Scientist: The target is a DUF4440 domain-containing protein: MATKINEEERVASVVRQQVKGMIDGDLNILYKVIAPEATFVHITGTTQSKNEWLKQIKMGRMHYFGSKEKLMQVVVNEDTAQVISRNELDARIYGFRNTWPLQSRTELKKNNNQWQITKSQASMY

The starting nanobody, numbered sequentially like the target, is: EVQVVESGGGLVQPGGSLRLSCAASGFTSSFRDLFIAWYRQAPGNQHERVAIIVSESNIAYRDSVKGRFTISRDNAKNTGYLQMNSLKSEDTAVYYCATRPKSSFFDGNGKPYWGQGTQVTVSS

Predicted starting complex, target first:
């Protein structure tokens, strides 16, 4: 019971670290919380690998200025987790600077007692 | 040459309706592959996003227009639309359509193509 609640908090923390890493431009934290096999599905339906996704942030094609968390729903099943999160992201994406209402469906897996993101699918809400 | 042209603006009384059109041509991609976004700018203000459609299941609105405005597209006519109902004086602005192919999401200079704008005036 208490262990499951702690794992939900740990999973939520990883997703929040992703958001903070995006805003701070901290590629090191993003590299750490994202699994090597991770895929990112953008609002366009385009799928990118971890390295392709990080490159877009490094190149400034996706630049994040701040966020307001609107939803964080976590489900943990042993060493896997799913998260539905919503953030109002102040971001410049493809030249469109605005507050983007983004929902992320995030899948995570725990390896060596560390949660890492294995899939992230973005949509607008 | 890529062209983005807005139309359908005009003068309307509060509570009235207008439908804006966005005609996009000159892309090598099909129309269904385009982002379509509507922005507006009132005098002295910065551009603000009004609505964006990426797909029928991936649409977002500015909070102040939710329930009043509807973004859509007709892929057969290569045209995007913004249906504006229950118009208010604060909706007065020049409305711009901005487009970009989804297939070029990570290509090029990262900037959308903009139209020249269409004026919407809600008279008081």
């Amino acid at each position: 019971m208490a262990t499951k609640i702690n794992e939900e908090e740990r999973v939520a923390s990883v997703v929040r670290q992703q958001v903070k890493g995006m805003i701070d431009g901290d590629l090191n934290i993003l590299y750490k919380v994202i699994a090597p096999e991770a895929t990112f599905v953008h609002i366009t339906g385009t799928t990118q690998s971890k390295n392709e996704w990080l490159k877009q942030i490094k190149m400034g094609r996706m630049h994040y200025f701040g966020s307001k968390e609107k939803l964080m729903q976590v489900v943990v099943n042993e060493d896997t987790a799913q998260v539905i999160s919503r953030n109002e992201l102040d971001a410049r994406i493809y030249g469109f600077r605005n507050t983007w209402p983004l929902q992320s469906r995030t899948e995570l897996k725990k390896n060596n007692n560390q949660w890492q993101i294995t899939k992230s699918q973005a949509s607008m809400y | 040459e890529v062209q983005v042209v807005e139309s359908g603006g005009g003068l309307v009384q509060p509570g009235g309706s207008l439908r804006l059109s966005c005609a996009a041509s000159g892309f090598t991609s099909s129309f269904r592959d385009l982002f379509i976004a509507w922005y507006r700018q009132a005098p002295g203000n910065q551009h603000e996003r009004v609505a964006i459609i990426v797909s029928e299941s991936n649409i977002a609105y500015r909070d102040s227009v939710k329930g009043r405005f509807t973004i859509s597209r007709d892929n057969a006519k290569n045209t995007g639309y913004l249906q504006m109902n229950s118009l208010k004086s604060e909706d007065t602005a020049v409305y711009y359509c901005a487009t970009r192919p989804k297939s070029s999401f990570f290509d090029g200079n990262g900037k959308p193509y903009w139209g020249q704008g269409t004026q919407v005036t809600v008279s008081s």

All structures and binding outcomes here are computed predictions, not measurements.

The binder's Phe35, in CDR1, rests against the target's Thr44 and Phe96. Does Phe35→Ala improve binding?

Colleague: No, it is a predicted regression, and the binder has no reliable placement on the target. Removing the ring probably costs nonpolar contact that matters while the rest of the starting sequence is unchanged.

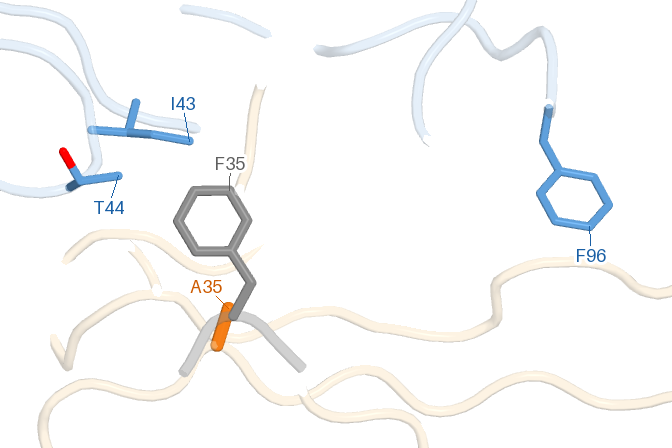
Phe35→Ala, with the old side chain gray, the new one orange, and target Ile43, Thr44 and Phe96 blue. The close-ups each come from a single predicted structure, whose polar contacts are dashed; a bond that most other predictions lack is treated as absent in the text.

Scientist: Phe35→Val/Phe105→Ile also replaces a CDR3 ring that lies against target His42, Thr44 and Tyr94. Would you estimate that it strengthens, weakens or preserves binding?

Colleague: Weakens it, by this estimate, with no dependable bound arrangement. Both replacements are hydrophobic, but branched side chains may cover less surface than flat rings. Their effects cannot be separated.

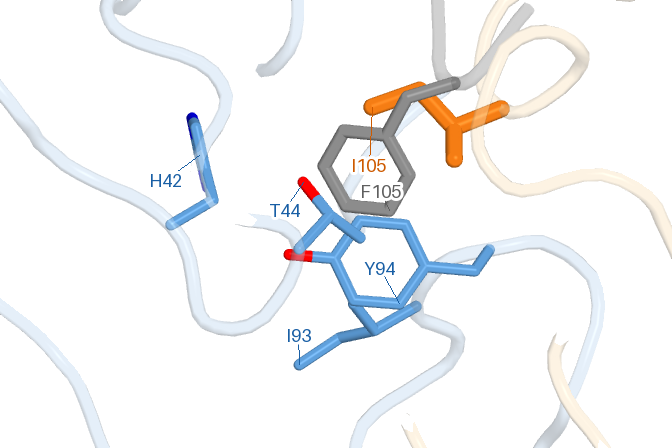
Phe105→Ile beside target His42, Thr44, Ile93 and Tyr94.

Scientist: In Ala60→His/Asp107→Leu, the original CDR2 alanine meets target Pro101 and Met124, while the CDR3 aspartate has no steady partner. Does this variant bind more poorly than the incumbent, our best design so far?

Colleague: Yes, according to the prediction, which leaves its position uncertain. Histidine may be too bulky for alanine's space, though losing the aspartate could also matter.

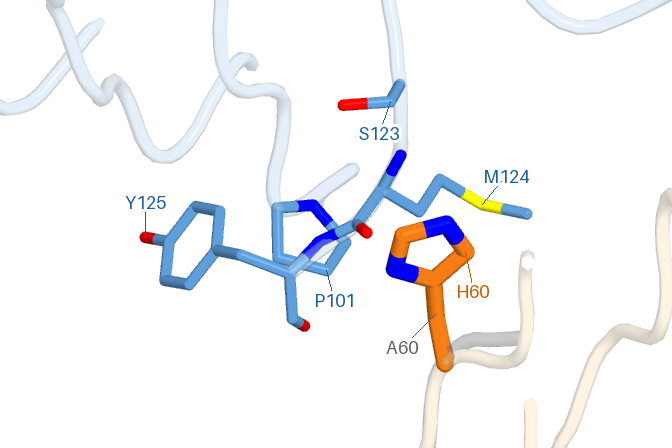
Ala60→His overlaid on the earlier pose, near target Pro101, Ser123, Met124 and Tyr125.

Scientist: Take Phe35→Asn/Ala37→Val/Lys111→Tyr. Binder Phe35 contacts target Thr44 and Phe96, binder Ala37 grazes that same Phe96, and binder Lys111 has no lasting contact. Is binding increased, decreased or unchanged?

Colleague: Decreased, as modelled, and no trustworthy contacts emerge. Polar asparagine may be a poor substitute beside the target's ring, but either other swap could contribute.

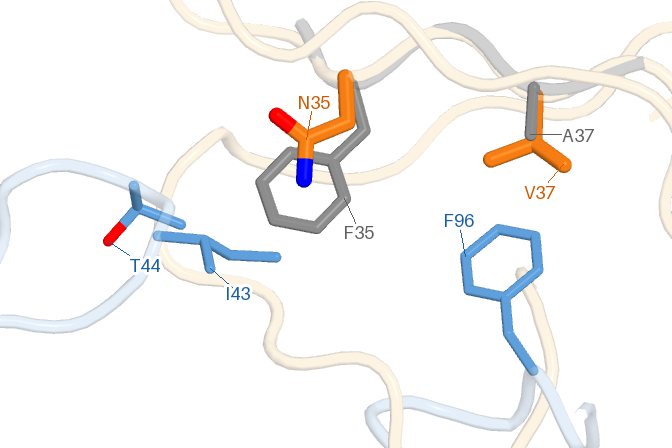
Phe35→Asn/Ala37→Val overlaid on the earlier pose, with target Ile43, Thr44 and Phe96.

Scientist: Ala37→Val/Phe105→Val enlarges the alanine near target Phe96 and shrinks the side chain against target His42, Thr44 and Tyr94. What outcome is expected?

Colleague: Probably diminished binding, without a well-defined complex. Valine could crowd the first site or fall short at the second.

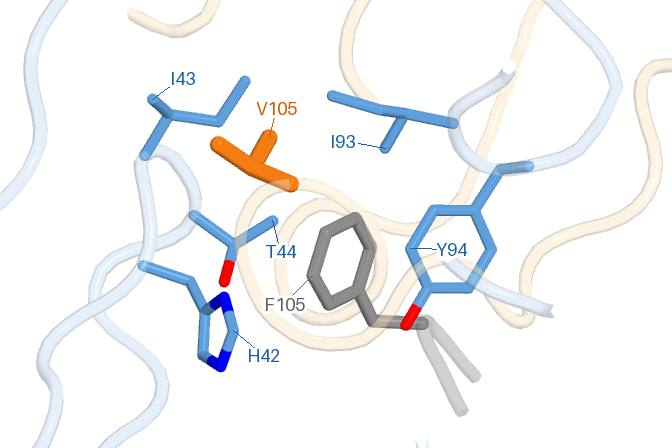
Phe105→Val overlaid on the earlier pose, among target His42, Ile43, Thr44, Ile93 and Tyr94.

Scientist: Phe105→Leu changes only that ring against target His42, Thr44 and Tyr94. Is it an improvement?

Colleague: No, a regression is predicted, again with no reliable placement. In the starting background, leucine apparently cannot replace the ring's broad contact. The starting design remains the incumbent.

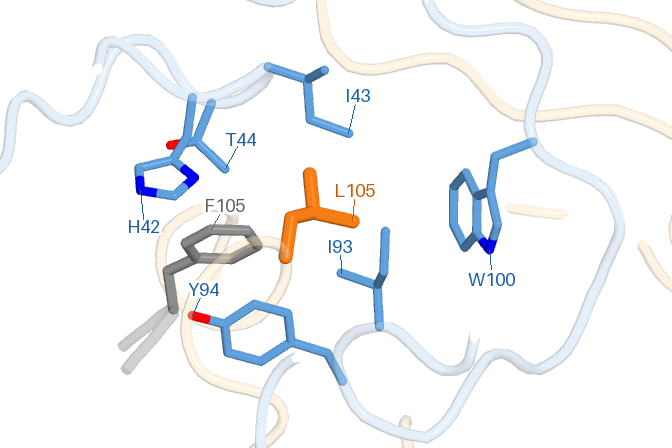
Phe105→Leu overlaid on the earlier pose, near target His42, Thr44, Tyr94 and Trp100.

Scientist: Arg100→Ala/Gly110→Ala alters CDR3, where the arginine leans on target Tyr94 and the glycine brushes target Gly95. What is your estimate: stronger, weaker or preserved binding?

Colleague: Stronger, by this estimate, so both swaps enter the incumbent. Binder Ala100 has no steady contact, while Ala110 meets target Tyr94. Binder Phe105 gains target Ile43 and Ile93, and binder Gly108 forms a backbone-to-backbone hydrogen bond with target Arg61, although binder Phe35 leaves target Thr44. Removing a bulky side chain and restricting a flexible glycine may reseat the loop, but neither swap can take sole credit.

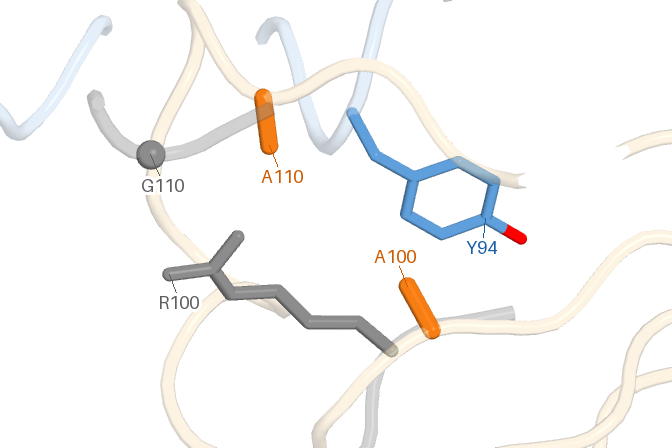
Arg100→Ala/Gly110→Ala beside target Tyr94.

Scientist: Now consider Ala37→Leu/Val54→Ile/Pro112→Ile. In this incumbent, the alanine has no steady partner, the valine touches target Ile43 and Thr44, and the proline touches target Tyr94. Is the variant a poorer binder?

Colleague: Yes, it is predicted to be, and it sits differently. Binder Leu37 reaches target Phe96, Ile54 lies against target Trp100 and Met124, and Ile112 retains target Tyr94. The added bulk may push the binder into a less favorable fit despite these contacts.

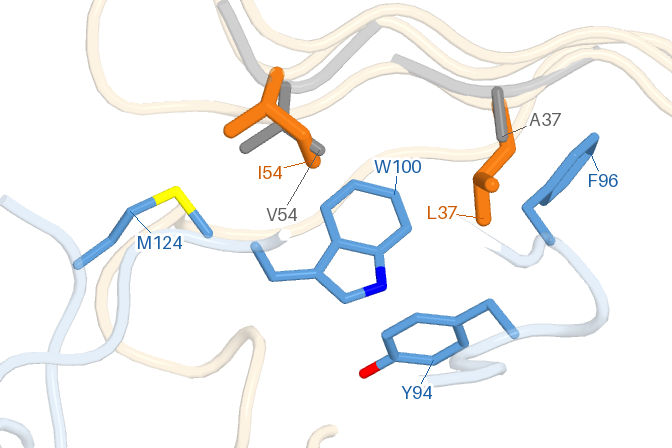
Val54→Ile/Ala37→Leu with target Tyr94, Phe96, Trp100 and Met124, the old binder overlaid on the new pose.

Scientist: Binder Asn58 hydrogen-bonds to the backbone of target Ile43 and Met124 and touches target Ser123, while binder Phe105 contacts target Ile43, Ile93 and Tyr94. How would you classify binding after Asn58→Leu/Phe105→Tyr?

Colleague: Greatly decreased in the prediction, with no convincing bound position. Leucine cannot make asparagine's side-chain hydrogen bonds, and tyrosine brings a hydroxyl into largely nonpolar surroundings. Either could be responsible.

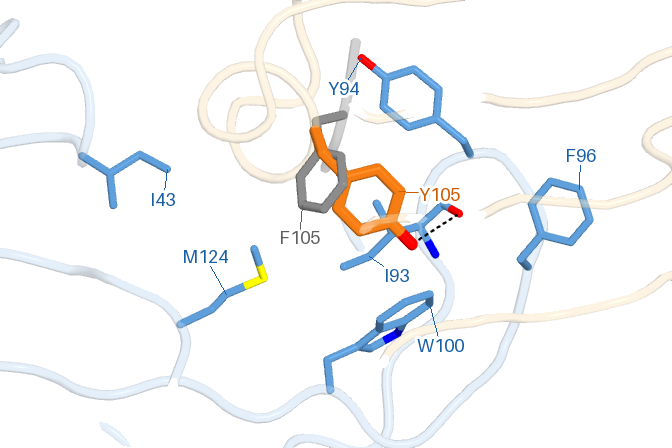
Phe105→Tyr among target Ile43, Ile93, Tyr94, Phe96, Trp100 and Met124.

Scientist: What do you expect from Phe35→Ala/Lys102→Leu/Asn109→Asp? The phenylalanine now rests on target Tyr94, the lysine on target Thr44, and the asparagine just reaches target His63.

Colleague: Probably improved binding, and all three swaps are carried forward. Binder Ala35 and Leu102 both meet target Tyr94, while Asp109 only skims target His63. Binder Phe106 gains target Gln56, but binder Val54 and Ala110 lose target Thr44 and Tyr94, respectively. Alanine at 35 hurt the starting design, so the altered CDR3 may make the ring dispensable, or another swap may outweigh its loss.

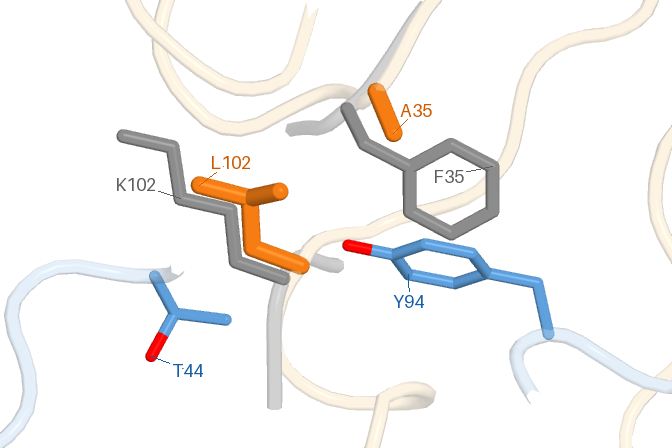
Lys102→Leu/Phe35→Ala beside target Thr44 and Tyr94.

Scientist: Asp109→Asn reverses just the swap that skims target His63. Does that improve binding?

Colleague: No, it is a large predicted regression. Asn109 has no steady target contact. Binder Tyr39 loses its hydrogen bond to target Asn98, binder Leu102 trades target Tyr94 for Thr44, and binder Phe106 trades target Gln56 for Ile43. Aspartate and asparagine are similar in size, so the negative charge probably matters, although the residue's own faint contact does not explain so large an effect.

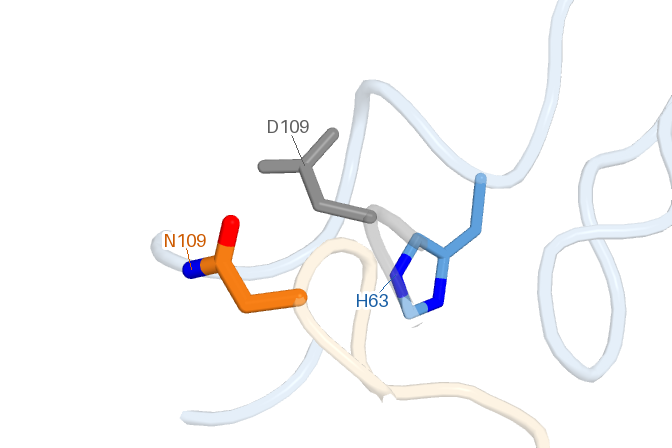
Asp109→Asn near target His63.

Scientist: Val54→Thr/Gly108→Thr replaces a valine against target Ile43 and Met124 and the glycine bonded to target Arg61's backbone. Does it strengthen, weaken or preserve binding, in your estimate?

Colleague: Weakens it greatly, by this estimate, leaving the complex unresolved. Threonine puts a hydroxyl beside hydrophobic partners at 54, and at 108 it may resist a backbone shape that glycine adopts easily.

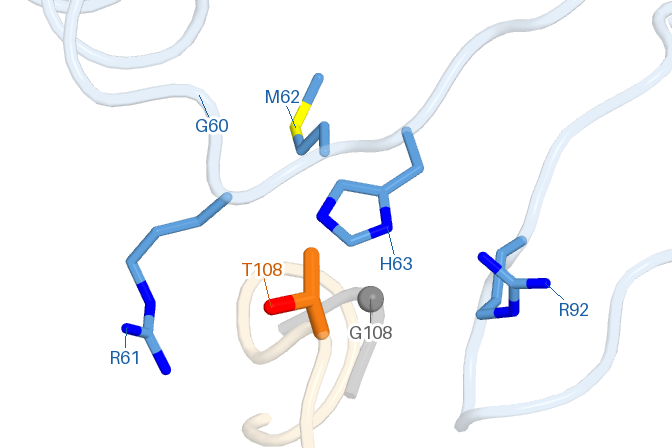
Gly108→Thr overlaid on the earlier pose, near target Arg61, Met62, His63 and Arg92.

Scientist: Ser104→Gly removes a CDR3 side chain at the fringe of target Tyr94. Does this variant bind more poorly than the incumbent?

Colleague: No, predicted binding is comparable, and the incumbent stays. Glycine keeps the glancing contact, and binder Val54 and Leu102 pick up target Thr44. The serine hydroxyl seems to contribute little.

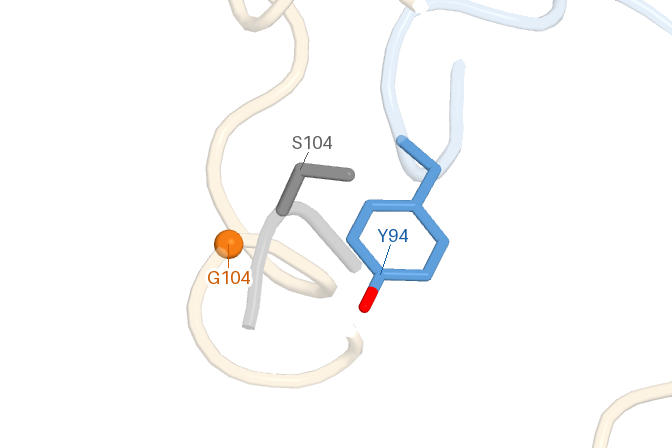
Ser104→Gly next to target Tyr94.

Scientist: Asn58→Asp changes the CDR2 amide that bonds to the backbone of target Ile43 and Met124 and lies against target Ile43 and Ser123. Is binding increased, decreased or unchanged?

Colleague: Sharply decreased, as computed. Asp58 keeps target Ser123 and the Met124 bond but loses Ile43. Binder Asp107 also loses its salt bridge to target Arg61, while binder Leu102 gains target Thr44. Asparagine's side chain both donates and accepts hydrogen bonds, whereas charged aspartate only accepts, so this site probably needs the neutral amide.

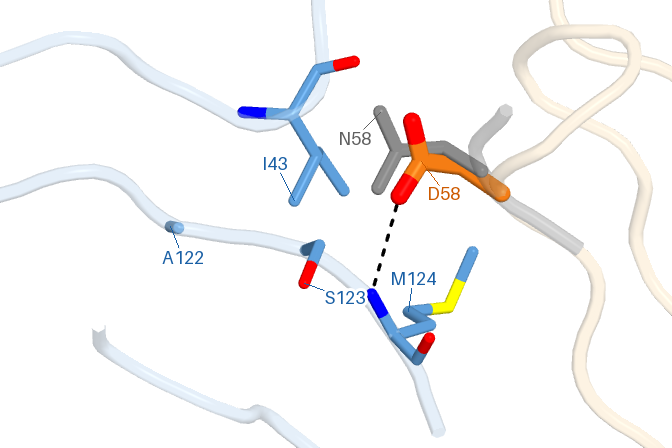
Asn58→Asp with target Ile43, Ala122, Ser123 and Met124.

Scientist: What is expected of Phe105→Leu in this incumbent, where the ring contacts target Ile43, Thr44, Ile93 and Tyr94?

Colleague: Probably unchanged binding, so phenylalanine stays. Leucine reaches the same partners. Binder Val54 and Leu102 gain target Thr44, and binder Phe106 loses target Gln56. The same swap set back the starting design, which suggests that a better-supported loop depends less on an aromatic ring here.

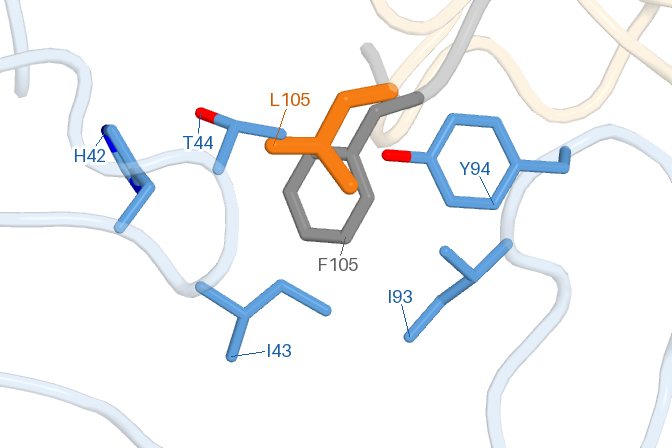
Phe105→Leu among target His42, Ile43, Thr44, Ile93 and Tyr94.

Scientist: In Ala60→Phe/Phe106→Tyr/Pro112→Ile, the old alanine meets target Pro101 and Met124, the phenylalanine target His42, Gln56 and Met62, and the proline target Phe96. Is this an improvement?

Colleague: No, a large regression is predicted. Binder Phe60 meets target Asn98 instead, Tyr106 loses target His42, and Ile112 touches target Gly95 and Phe96. In the binder's framework, Tyr39 and Arg49 lose hydrogen bonds to target Asn98 and Thr99, respectively, with the arginine switching to Asn98. Binder Ile52 trades target Met124 for Phe96. Bulk at 60 may displace this face, consistent with the histidine variant, but neither variant isolates it.

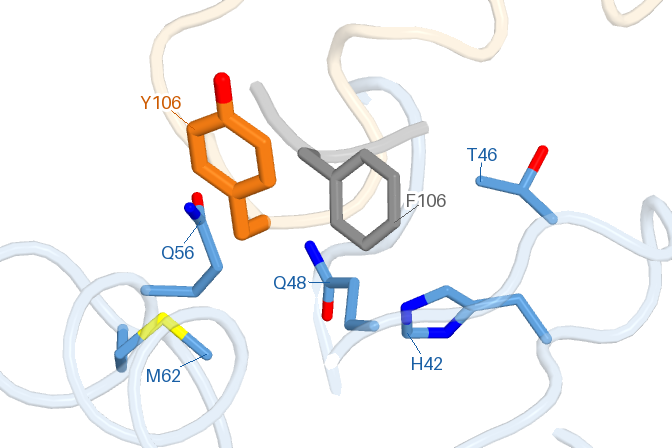
Phe106→Tyr beside target His42, Thr46, Gln48, Gln56 and Met62.

Scientist: Ala35→Tyr/Val54→Tyr replaces the alanine against target Tyr94 and the valine against target Ile43 and Met124. What is your best estimate of its effect?

Colleague: Much weaker binding, by this estimate, with no credible placement. Position 35 has held a ring before, so crowding at 54 seems the likelier cause, though that remains an inference.

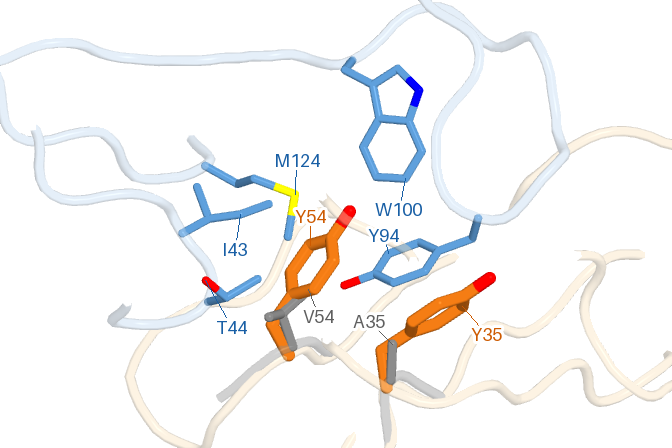
Val54→Tyr/Ala35→Tyr overlaid on the earlier pose, with target Ile43, Thr44, Tyr94, Trp100 and Met124.

Scientist: Leu102→Lys restores lysine where leucine leans on target Tyr94. Does it bind more poorly than the incumbent?

Colleague: No, it is predicted to bind far more strongly and becomes the incumbent. Binder Lys102 and Val54 now meet target Thr44, and binder Ile52 gains target Phe96. Lysine's long carbon chain may lie along the threonine while its charged tip stays in water. The earlier triple swap therefore seems to have advanced despite its leucine.

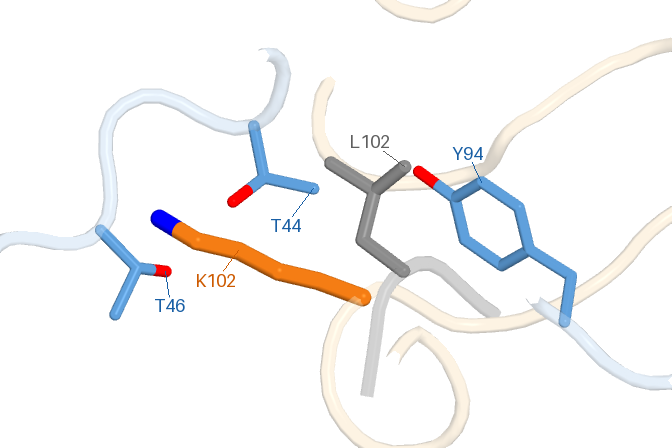
Leu102→Lys near target Thr44, Thr46 and Tyr94.

Scientist: Which design ranks best overall?

Colleague: The one carrying Phe35→Ala/Arg100→Ala/Asn109→Asp/Gly110→Ala, predicted to bind far better than the start: EVQVVESGGGLVQPGGSLRLSCAASGFTSSFRDLAIAWYRQAPGNQHERVAIIVSESNIAYRDSVKGRFTISRDNAKNTGYLQMNSLKSEDTAVYYCATAPKSSFFDGDAKPYWGQGTQVTVSS

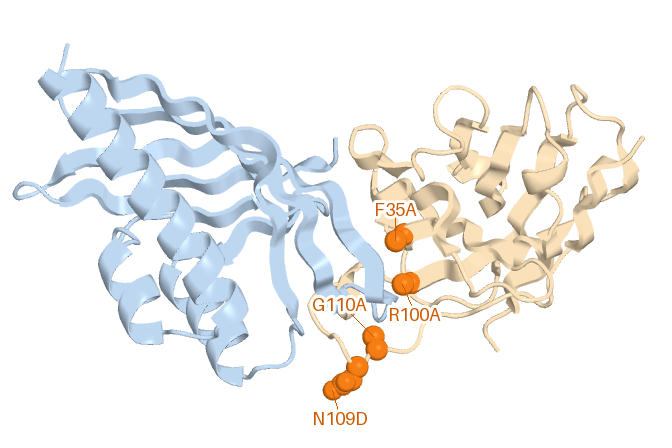
The whole final complex, with the target pale blue, the binder pale orange, and side chains that differ from the start as orange spheres.

Scientist: What does this target want from a binder?

Colleague: The predictions favor hydrophobic contact supported by precise hydrogen bonds. In CDR3, Phe105 covers target His42 through Thr44, Ile93 and Tyr94, with leucine tolerated only in an improved background. Binder Phe106 reaches target His42, Gln56 and Met62, while binder Asp107 and Gly108 hold target Arg61 by a salt bridge and a backbone bond. In CDR2, Ile52, Val54 and Ala60 gather around target Met124. Binder Tyr39 and Pro112 help enclose target Phe96, and framework Tyr39 and Arg49 bond to target Asn98 and Thr99.

Single swaps most clearly favor the binder's neutral asparagine at 58, lysine over leucine at 102, and aspartate over asparagine at 109. Alanines at 100 and 110 are favored as a pair, while alanine at 35 shows no benefit of its own. The predictions argue against an acid at 58 and, less certainly because those swaps come in groups, against added bulk at 37, 54, 60 and 108.